A tyrosine on a long loop near the end of the chain marked one side of the binding site on this target, S-adenosylmethionine decarboxylase proenzyme from a Nitrospirota bacterium. All structures and binding effects described here were computed, not measured.

Target sequence: MHALGRHLVLELNGCNPKLLNDVKRVEEIMVTAARIAKATIVGTHFHQFSPFGISGVVVIAESHVAVHTWPEHGYAAVDIFTCGETLTPEVAAQFLVEKFQARQPSLIELKRGLIPDSKPAKVASAKVTKVAKEVFAYGPPKELQVVS

Starting minibinder, 94 residues: GEVFERRIRVLRAFFNPQGELEVRAYVFRQDPDSIRIVGAIVVDLTIHPDGRVTANARADNDKFGSGAVELEDVEILAADADSVLFRLKVRLLD

Predicted structure:
Amino acid sequence: MHALGRHLVLELNGCNPKLLNDVKRVEEIMVTAARIAKATIVGTHFHQFSPFGISGVVVIAESHVAVHTWPEHGYAAVDIFTCGETLTPEVAAQFLVEKFQARQPSLIELKRGLIPDSKPAKVASAKVTKVAKEVFAYGPPKELQVVS
Amino acid sequence: GEVFERRIRVLRAFFNPQGELEVRAYVFRQDPDSIRIVGAIVVDLTIHPDGRVTANARADNDKFGSGAVELEDVEILAADADSVLFRLKVRLLD
């Protein structure tokens, strides 16, 4: 099993509200983040809403880096979708945490475009603590299951 | 050692063909005064079709900033047909 892409979902809390409502600065920060991730930038589009908020995207050859800000809540949602093994989107996420002055950031990564293969690749973990925990029974959502 | 806690919500639409949900969570360590990131703890979680959760944690920083780590707890706080909400607790070992 391998994935076509990595999808990083970044929650930025406690950000500077003035910064989150400054479209030029938000664009500059997002473009710099894409460059730090080693992405090839194709184009950008950033829109400032009234009375508050920005929505923007940096289109990269490898997919995108997108943001939506809620200055009134000191919050921004960022997603970074990359394909290709040479990109470092997690470094871009760290840069965004610092540049948006976020407190209590949350970052998760999801595998996208899972493709079966003949031999799964394995990556050794350095130091691991493994905890097996049963919480309750659940499975894939029914709309994702194929019933024959 | 210092304990870090994070809450993460993940959509069920990301289940793999084996009926597993794989999530990688990053727990950033921030300097409390400057809020600079001084390191990260990376947690790989798998939810299995039978409801078991398996997880691994490691430090990922500038080589010497975090030492060994222990995943103390993974708790599912809420789950429905669309998403699962996790709470992670990670202890930095001396």
């Amino acid at each position: 099993m391998h994935a076509l892409g990595r999808h990083l979902v970044l929650e930025l809390n406690g950000c500077n509200p003035k910064l989150l409502n400054d479209v030029k600065r938000v664009e500059e920060i997002m473009v710099t983040a894409a460059r730090i991730a080693k992405a090839t930038i194709v184009g950008t589009h950033f829109h400032q809403f009234s009375p508050f908020g920005i929505s923007g995207v940096v289109v990269i050859a490898e997919s995108h880096v997108a943001v939506h800000t809620w200055p009134e809540h000191g919050y921004a949602a960022v997603d970074i979708f990359t394909c290709g093994e040479t990109l470092t989107p997690e470094v871009a996420a760290q840069f965004l945490v610092e540049k948006f002055q976020a407190r209590q950031p949350s970052l998760i990564e999801l595998k996208r475009g899972l493709i079966p293969d003949s031999k799964p690749a394995k990556v050794a973990s350095a130091k691991v603590t493994k905890v097996a925990k049963e919480v309750f029974a659940y499975g894939p959502p029914k709309e994702l299951q194929v019933v024959s | 050692g210092e304990v870090f806690e994070r809450r993460i919500r993940v959509l069920r639409a990301f289940f793999n063909p084996q009926g597993e949900l794989e999530v990688r969570a990053y727990v950033f360590r921030q300097d409390p005064d400057s809020i600079r990131i001084v390191g990260a703890i990376v947690v790989d979680l798998t939810i299995h079709p039978d409801g078991r959760v398996t997880a691994n944690a490691r430090a990922d920083n500038d080589k010497f900033g975090s030492g060994a780590v222990e995943l103390e707890d993974v708790e599912i706080l809420a789950a429905d047909a669309d998403s699962v909400l996790f709470r992670l607790k990670v202890r930095l070992l001396d």

That tyrosine, target Tyr138, initially lay against binder Arg12 and Phe15. The binder's second strand paired with the target's backbone at Leu107 and Glu109, and its third strand met a target helix. Below, residues belong to the binder unless assigned to the target. Each variant was built from and compared with the reference, the best design up to that point.

## Variant 1: R12D+K63R

With R12D+K63R, binding was expected to stay about level with the starting design, which remained the reference. Unlike Lys63, Arg63 rested against target Glu90 and Val91, forming a salt bridge with the glutamate. The pose shifted, adding contacts from Gly51 and Arg52, but positions 12 and 15 both lost target Tyr138. Gains and losses may have cancelled.

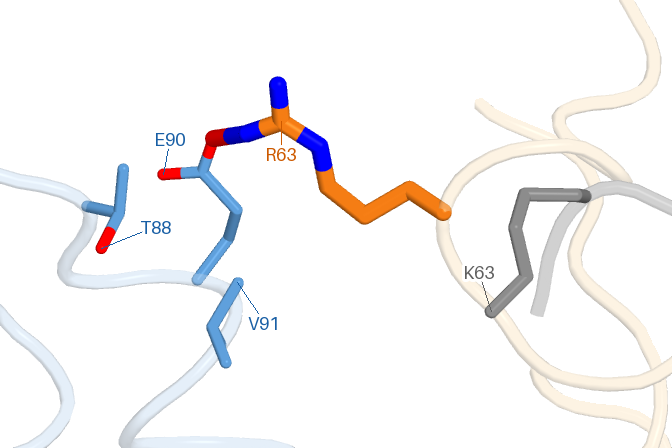
K63R near target Thr88, Glu90 and Val91, with the old binder laid onto the new pose, the old side chain gray, the new one orange and target residues blue. Dashes in these pictures mark polar contacts in a single prediction; the description keeps to bonds found in a majority of the models.

## Variant 2: R12K+F15Y+Q30F

R12K+F15Y+Q30F sent predicted binding down against the reference. Besides the two contacts with target Tyr138, these mutations affected Gln30, which had hydrogen-bonded to the backbone of target Ala102. A phenylalanine side chain cannot make that bond, but no reliable pose emerged to show which mutation mattered.

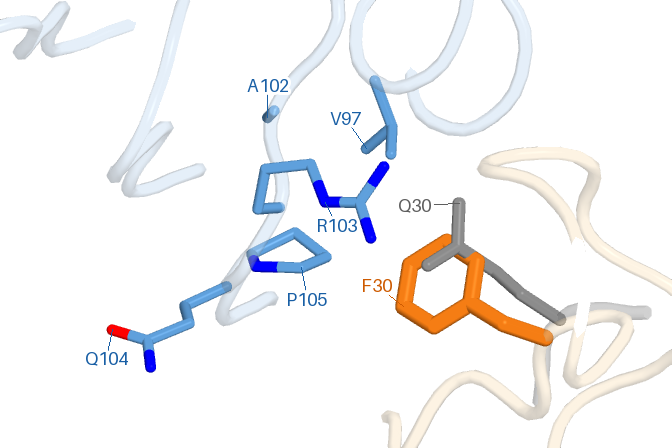
Q30F beside target Val97 and Ala102 through Pro105.

## Variant 3: F28I+V53D

F28I+V53D was compared with the reference, and its modelled binding was judged roughly equivalent, so it was not kept. Phe28 had touched target Gln94, Pro105 and Leu107, whereas the smaller Ile28 held only the proline. Asp53 lost valine's faint contact with target Val131. The binder adopted a different pose, and these contacts did not explain the level result.

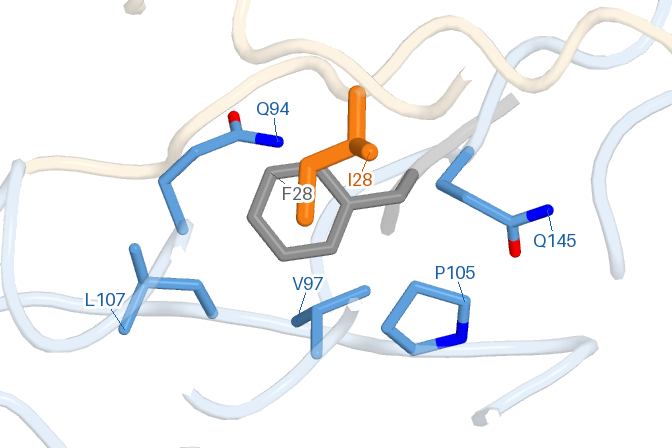
F28I among target Gln94, Val97, Pro105 and Leu107.

## Variant 4: Y26M+V53Y

After Y26M+V53Y, predicted affinity was lower, and the binder could not be placed with confidence. Tyr26 had lain against target Glu90 and Leu107 and hydrogen-bonded to target Glu109. Methionine offers neither ring nor hydroxyl, a plausible cost, although added bulk at the lightly engaged position 53 could also have contributed.

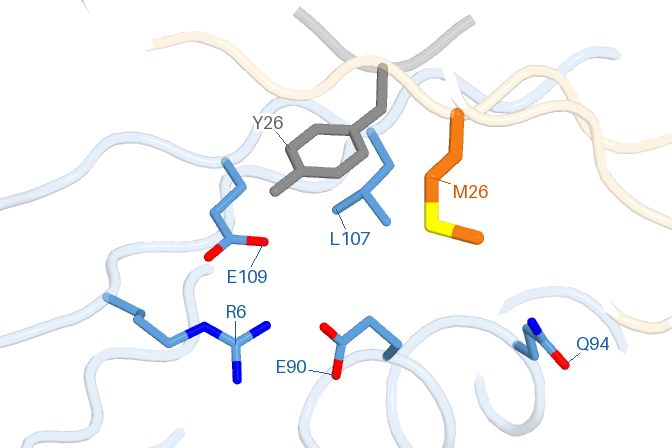
Y26M among target Arg6, Glu90, Leu107 and Glu109.

## Variant 5: I37D+A57T+L71Y

I37D+A57T+L71Y was a large predicted loss for binding and left the pose uncertain. Ile37 had sat against target Gln94 and Val97, while Ala57 and Leu71 made little or no contact. Aspartate may have hurt by replacing nonpolar packing with a negative charge near target Glu98.

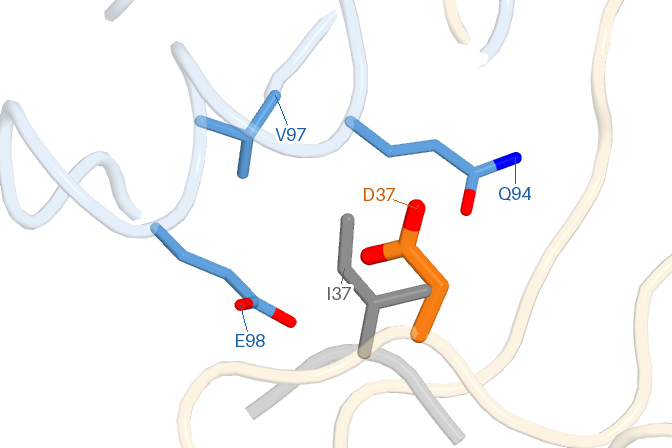
I37D near target Gln94, Val97 and Glu98, with the variant laid onto the earlier pose.

## Variant 6: Q30M+A57N+V69T

With Q30M+A57N+V69T, binding was expected to remain near the reference, which stayed unchanged. Met30 still touched target Pro105 but gave up the hydrogen bond to target Ala102, suggesting that bond was dispensable. Positions 57 and 69 remained unengaged. In a shifted pose, Phe64 reached target Glu90, while Arg12 and Phe15 left target Tyr138.

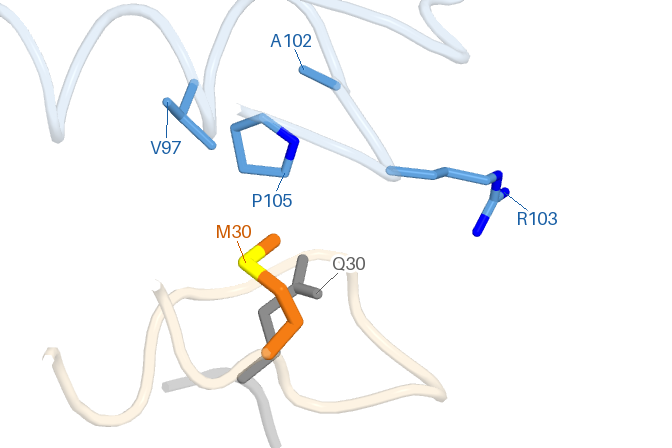
Q30M near target Val97, Ala102, Arg103 and Pro105, with the old binder laid onto the new pose.

## Variant 7: V23Y+Y26I+I76Y

V23Y+Y26I+I76Y brought computed binding down, with no dependable pose. Val23 and Ile76 had met target Leu110 and Val135, respectively, and tyrosines may have been too large there. This was also another setback involving removal of Tyr26, though again alongside other mutations.

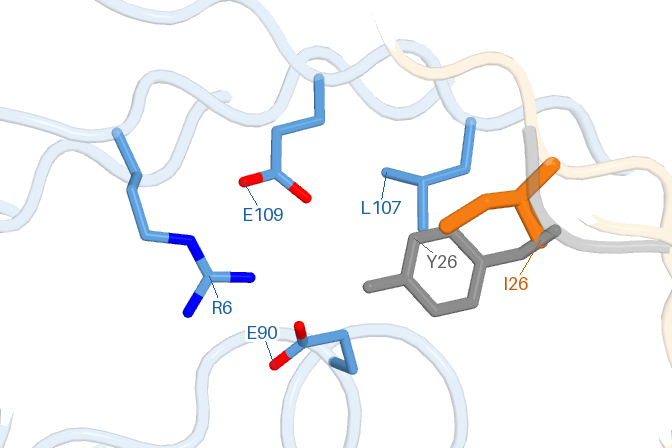
Y26I among target Arg6, Glu90, Leu107 and Glu109.

## Variant 8: F15L+I37Y+A55Y

Set against the reference, F15L+I37Y+A55Y was judged worse in predicted binding. It removed the ring that had met target Tyr138, enlarged position 37 against the target helix, and put tyrosine where Ala55 had grazed target Thr129. Crowding was possible, but the pose was too uncertain to tell.

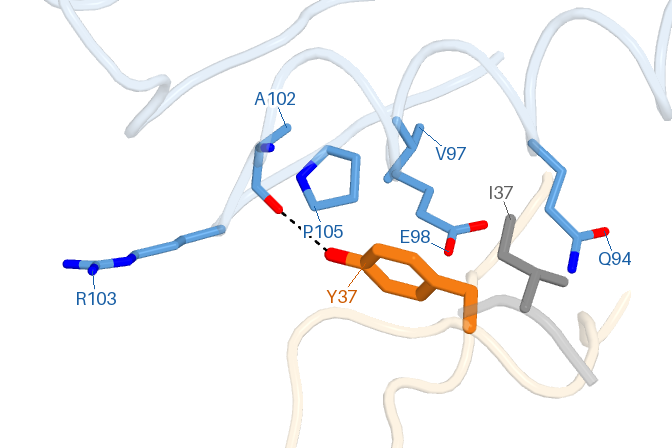
I37Y near target Gln94, Val97 and Glu98.

## Variant 9: V10E+R58H+K63R

After V10E+R58H+K63R, predicted affinity was much higher, and this variant became the reference. Two previously unengaged positions joined the interface: His58 leaned on target Lys127, and Arg63 formed a salt bridge with target Glu90. Glu10 lost valine's slight contact with target Leu110.

As the pose shifted, Gly51 paired with the backbone of target Ala137, Arg52 bridged to target Glu134, and the Pro32 backbone bonded to target Arg103. Arg12 and Phe15 released target Tyr138. Variant 1 had also carried K63R without improving, so the gain could not be assigned to that mutation alone.

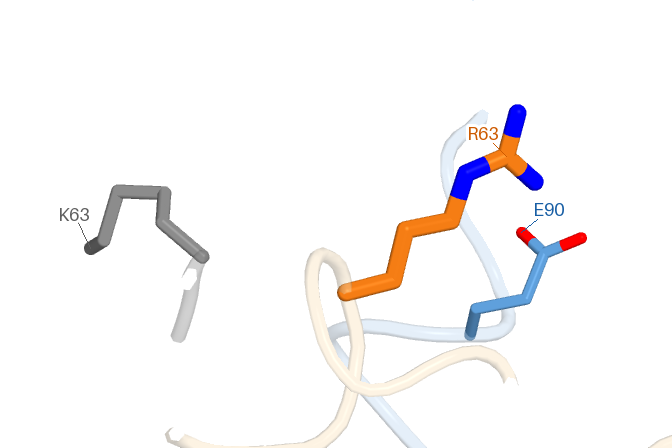
K63R beside target Glu90, with the old binder laid onto the new pose.

## Variant 10: D62W+F64K

D62W+F64K was a loss for modelled binding. Asp62 had only brushed target Lys127, and Trp62 found target Gln94 instead. However, Lys64 lost phenylalanine's contact with target Glu90, and the Arg63 salt bridge disappeared. The new packing apparently did not repay the loosened hold on that glutamate.

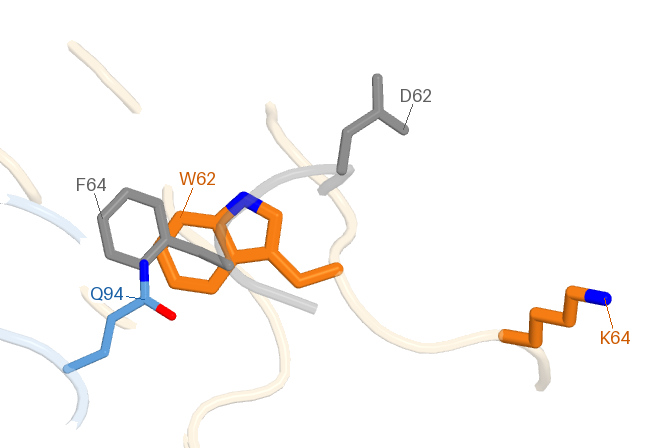
D62W+F64K near target Gln94, with the old binder laid onto the new pose.

## Variant 11: A57W+E72D+D80L

With A57W+E72D+D80L, binding was expected to fall sharply. Ala57 had paired with the backbone of target Lys130, whereas Trp57 lay against target Val128. Positions 72 and 80 lost marginal contacts, and the shifted pose broke Gly51's bond to target Ala137. The bulky indole may have disturbed pairing between the fourth strand and the target loop.

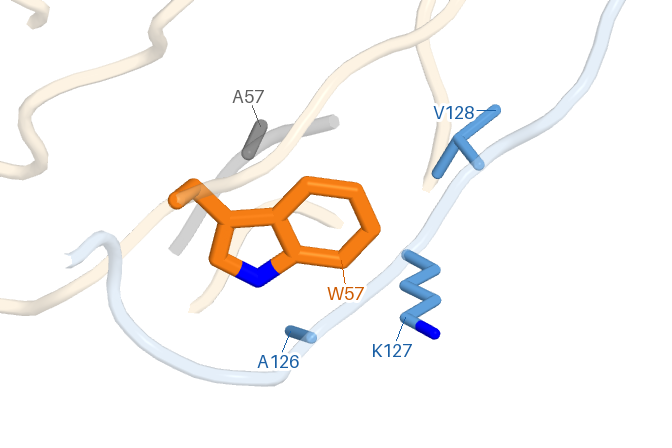
A57W near target Ala126, Lys127 and Val128, with the old binder laid onto the new pose.

## Variant 12: Q30H+F64R

Q30H+F64R drove predicted binding far down. His30 kept target Pro105 but not the bond to target Ala102, and Arg64 lost target Glu90. The pose moved, also breaking Ala55's backbone bond to target Ala132. Since variant 6 had tolerated losing the Gln30 bond, replacing Phe64 seemed the likelier cause: a positive charge near a glutamate does not guarantee a salt bridge.

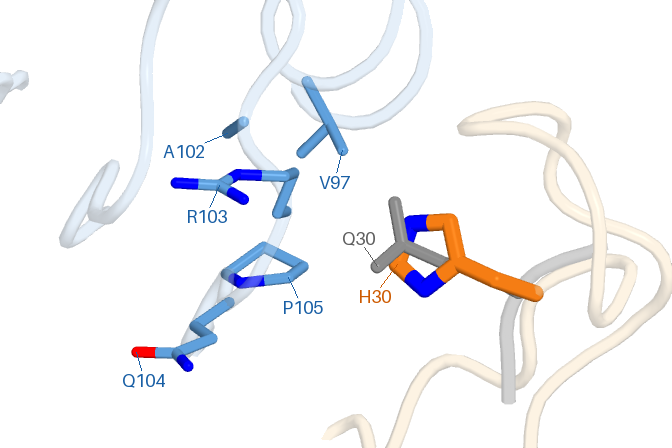
Q30H beside target Val97 and Ala102 through Pro105.

## Variant 13: V23L+I37V+V74F

Compared with the reference, V23L+I37V+V74F was judged far worse in computed binding. Val74 had nestled against target Lys130, Val131 and Ala132, but Phe74 held none of them, perhaps because its ring did not fit. Leu23 only grazed target Leu110, and Val37 traded target Val97 for Glu98. The pose was different, making individual effects hard to separate.

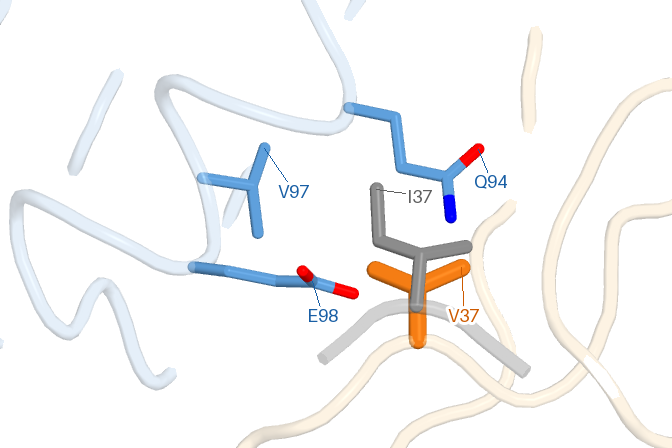
I37V near target Gln94, Val97 and Glu98, with the old binder laid onto the new pose.

## Variant 14: R9E+E20R

After R9E+E20R, predicted affinity was higher, and both mutations entered the reference. Glu20 had skimmed target Leu114, whereas the longer Arg20 rested on target Met1. Position 9 made no steady contact before or after. Glu22 gained a backbone bond with target Lys111, and Tyr26 a hydrogen bond to target Arg6. Firmer attachment along the second strand may have outweighed the loss of Gln30's contacts and Arg24's new proximity to the like-charged target Lys111.

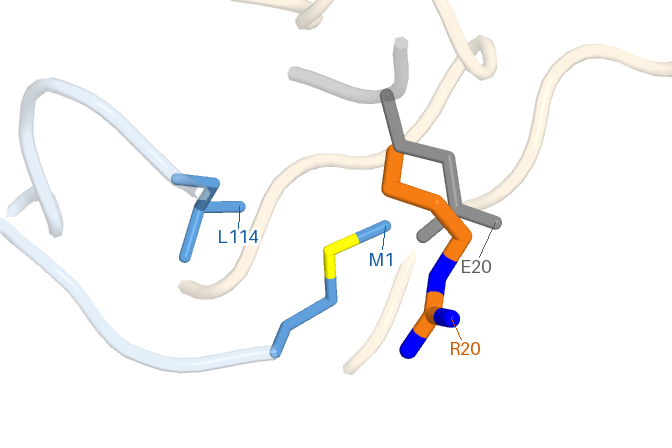
E20R near target Met1 and Leu114.

## Variant 15: A59P+I76V

A59P+I76V was a predicted loss for binding. The shorter Val76 kept target Ala132 but lost target Val135, and Pro59 lost alanine's light contacts. Despite gains elsewhere, Val53, Ala55 and Ala57 all lost their backbone bonds to the target loop. Proline restricts the backbone and lacks an amide hydrogen, so it may have distorted their strand.

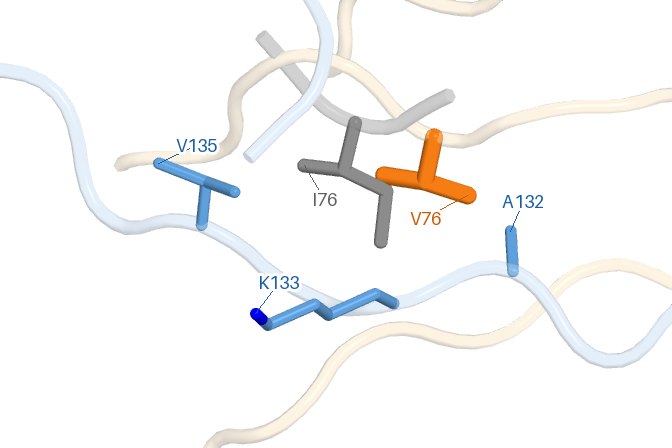
I76V beside target Ala132, Lys133 and Val135.

## Variant 16: I8L+Q18Y

With I8L+Q18Y, binding was expected to decrease. Tyr18 kept glutamine's contact with target Met1 and added target Pro116, but Leu8 lost target Ile108, and Val53 stopped packing against target Val135. Leucine and isoleucine differ only in branching, so shape may have mattered at position 8.

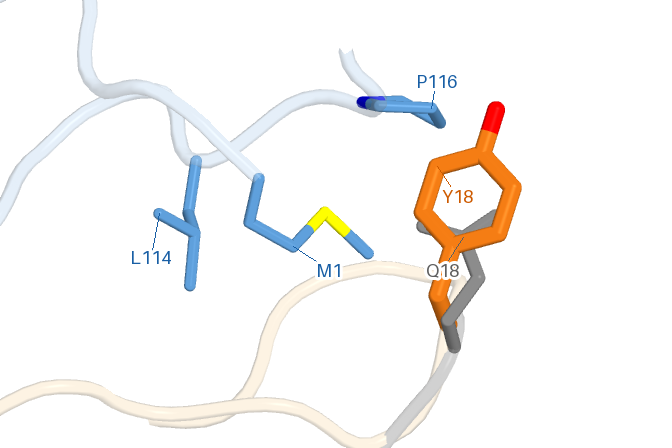
Q18Y near target Met1, Leu114 and Pro116.

## Variant 17: D60A+A79Y

D60A+A79Y took modelled binding far below the reference. Ala60 could not keep aspartate's salt bridge to target Lys127. Ala79 had fitted against target Ala137, whereas Tyr79 merely brushed that region in a shifted pose. Lost charge pairing and excess bulk were both plausible causes.

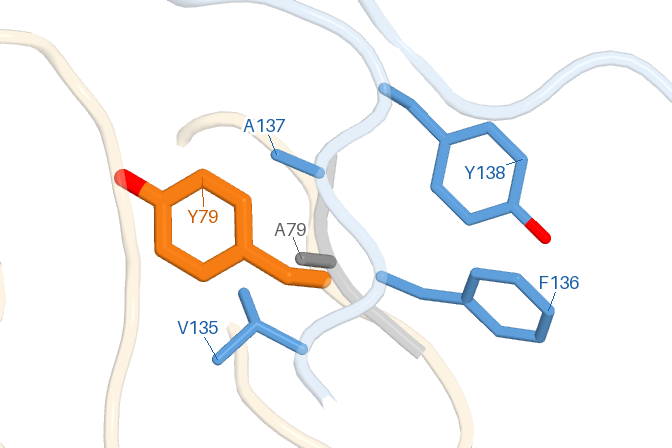
A79Y beside target Val135 through Tyr138.

## The resulting design and its lessons

The best design overall was variant 14, which differed from the start by R9E+V10E+E20R+R58H+K63R. Its predicted binding was far better than the starting design's, and its interface was modelled with confidence.

Final sequence: GEVFERRIEELRAFFNPQGRLEVRAYVFRQDPDSIRIVGAIVVDLTIHPDGRVTANAHADNDRFGSGAVELEDVEILAADADSVLFRLKVRLLD

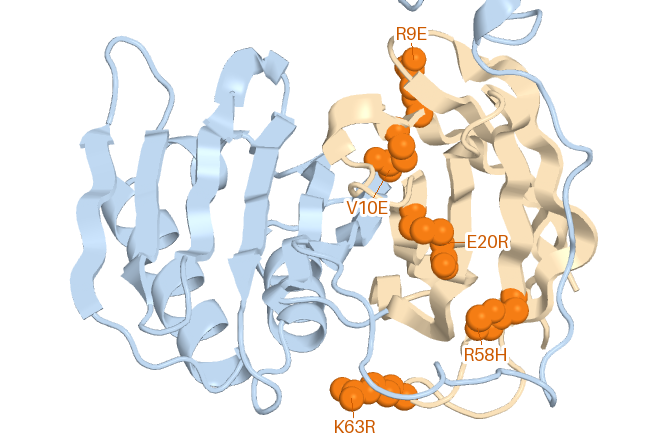
The final complex, with the target pale blue, the binder pale orange and side chains that differ from the start as orange spheres.

Because mutations always came in groups, preferences at single positions remained inferences. The predictions favored backbone pairing in two regions. Glu22, Arg24 and Tyr26 ran along target Lys111, Glu109 and Leu107, while Gly51, Val53, Ala55 and Ala57 followed the target loop from Ala137 to Lys130.

Around that framework, they favored tyrosine's ring and hydroxyl at position 26, isoleucine at 8 and 37, and compact nonpolar side chains at 74, 76 and 79. Complementary charges completed the interface: Arg52 met target Glu134, Asp60 and Asp62 joined His58 around target Lys127, and Arg63 met target Glu90 alongside the aromatic Phe64.

The predictions disfavored variants that put large aromatics at 57, 74 or 79, proline at 59, an acid at 37 or a positive charge at 64, and those that removed Tyr26 or the charge of Asp60.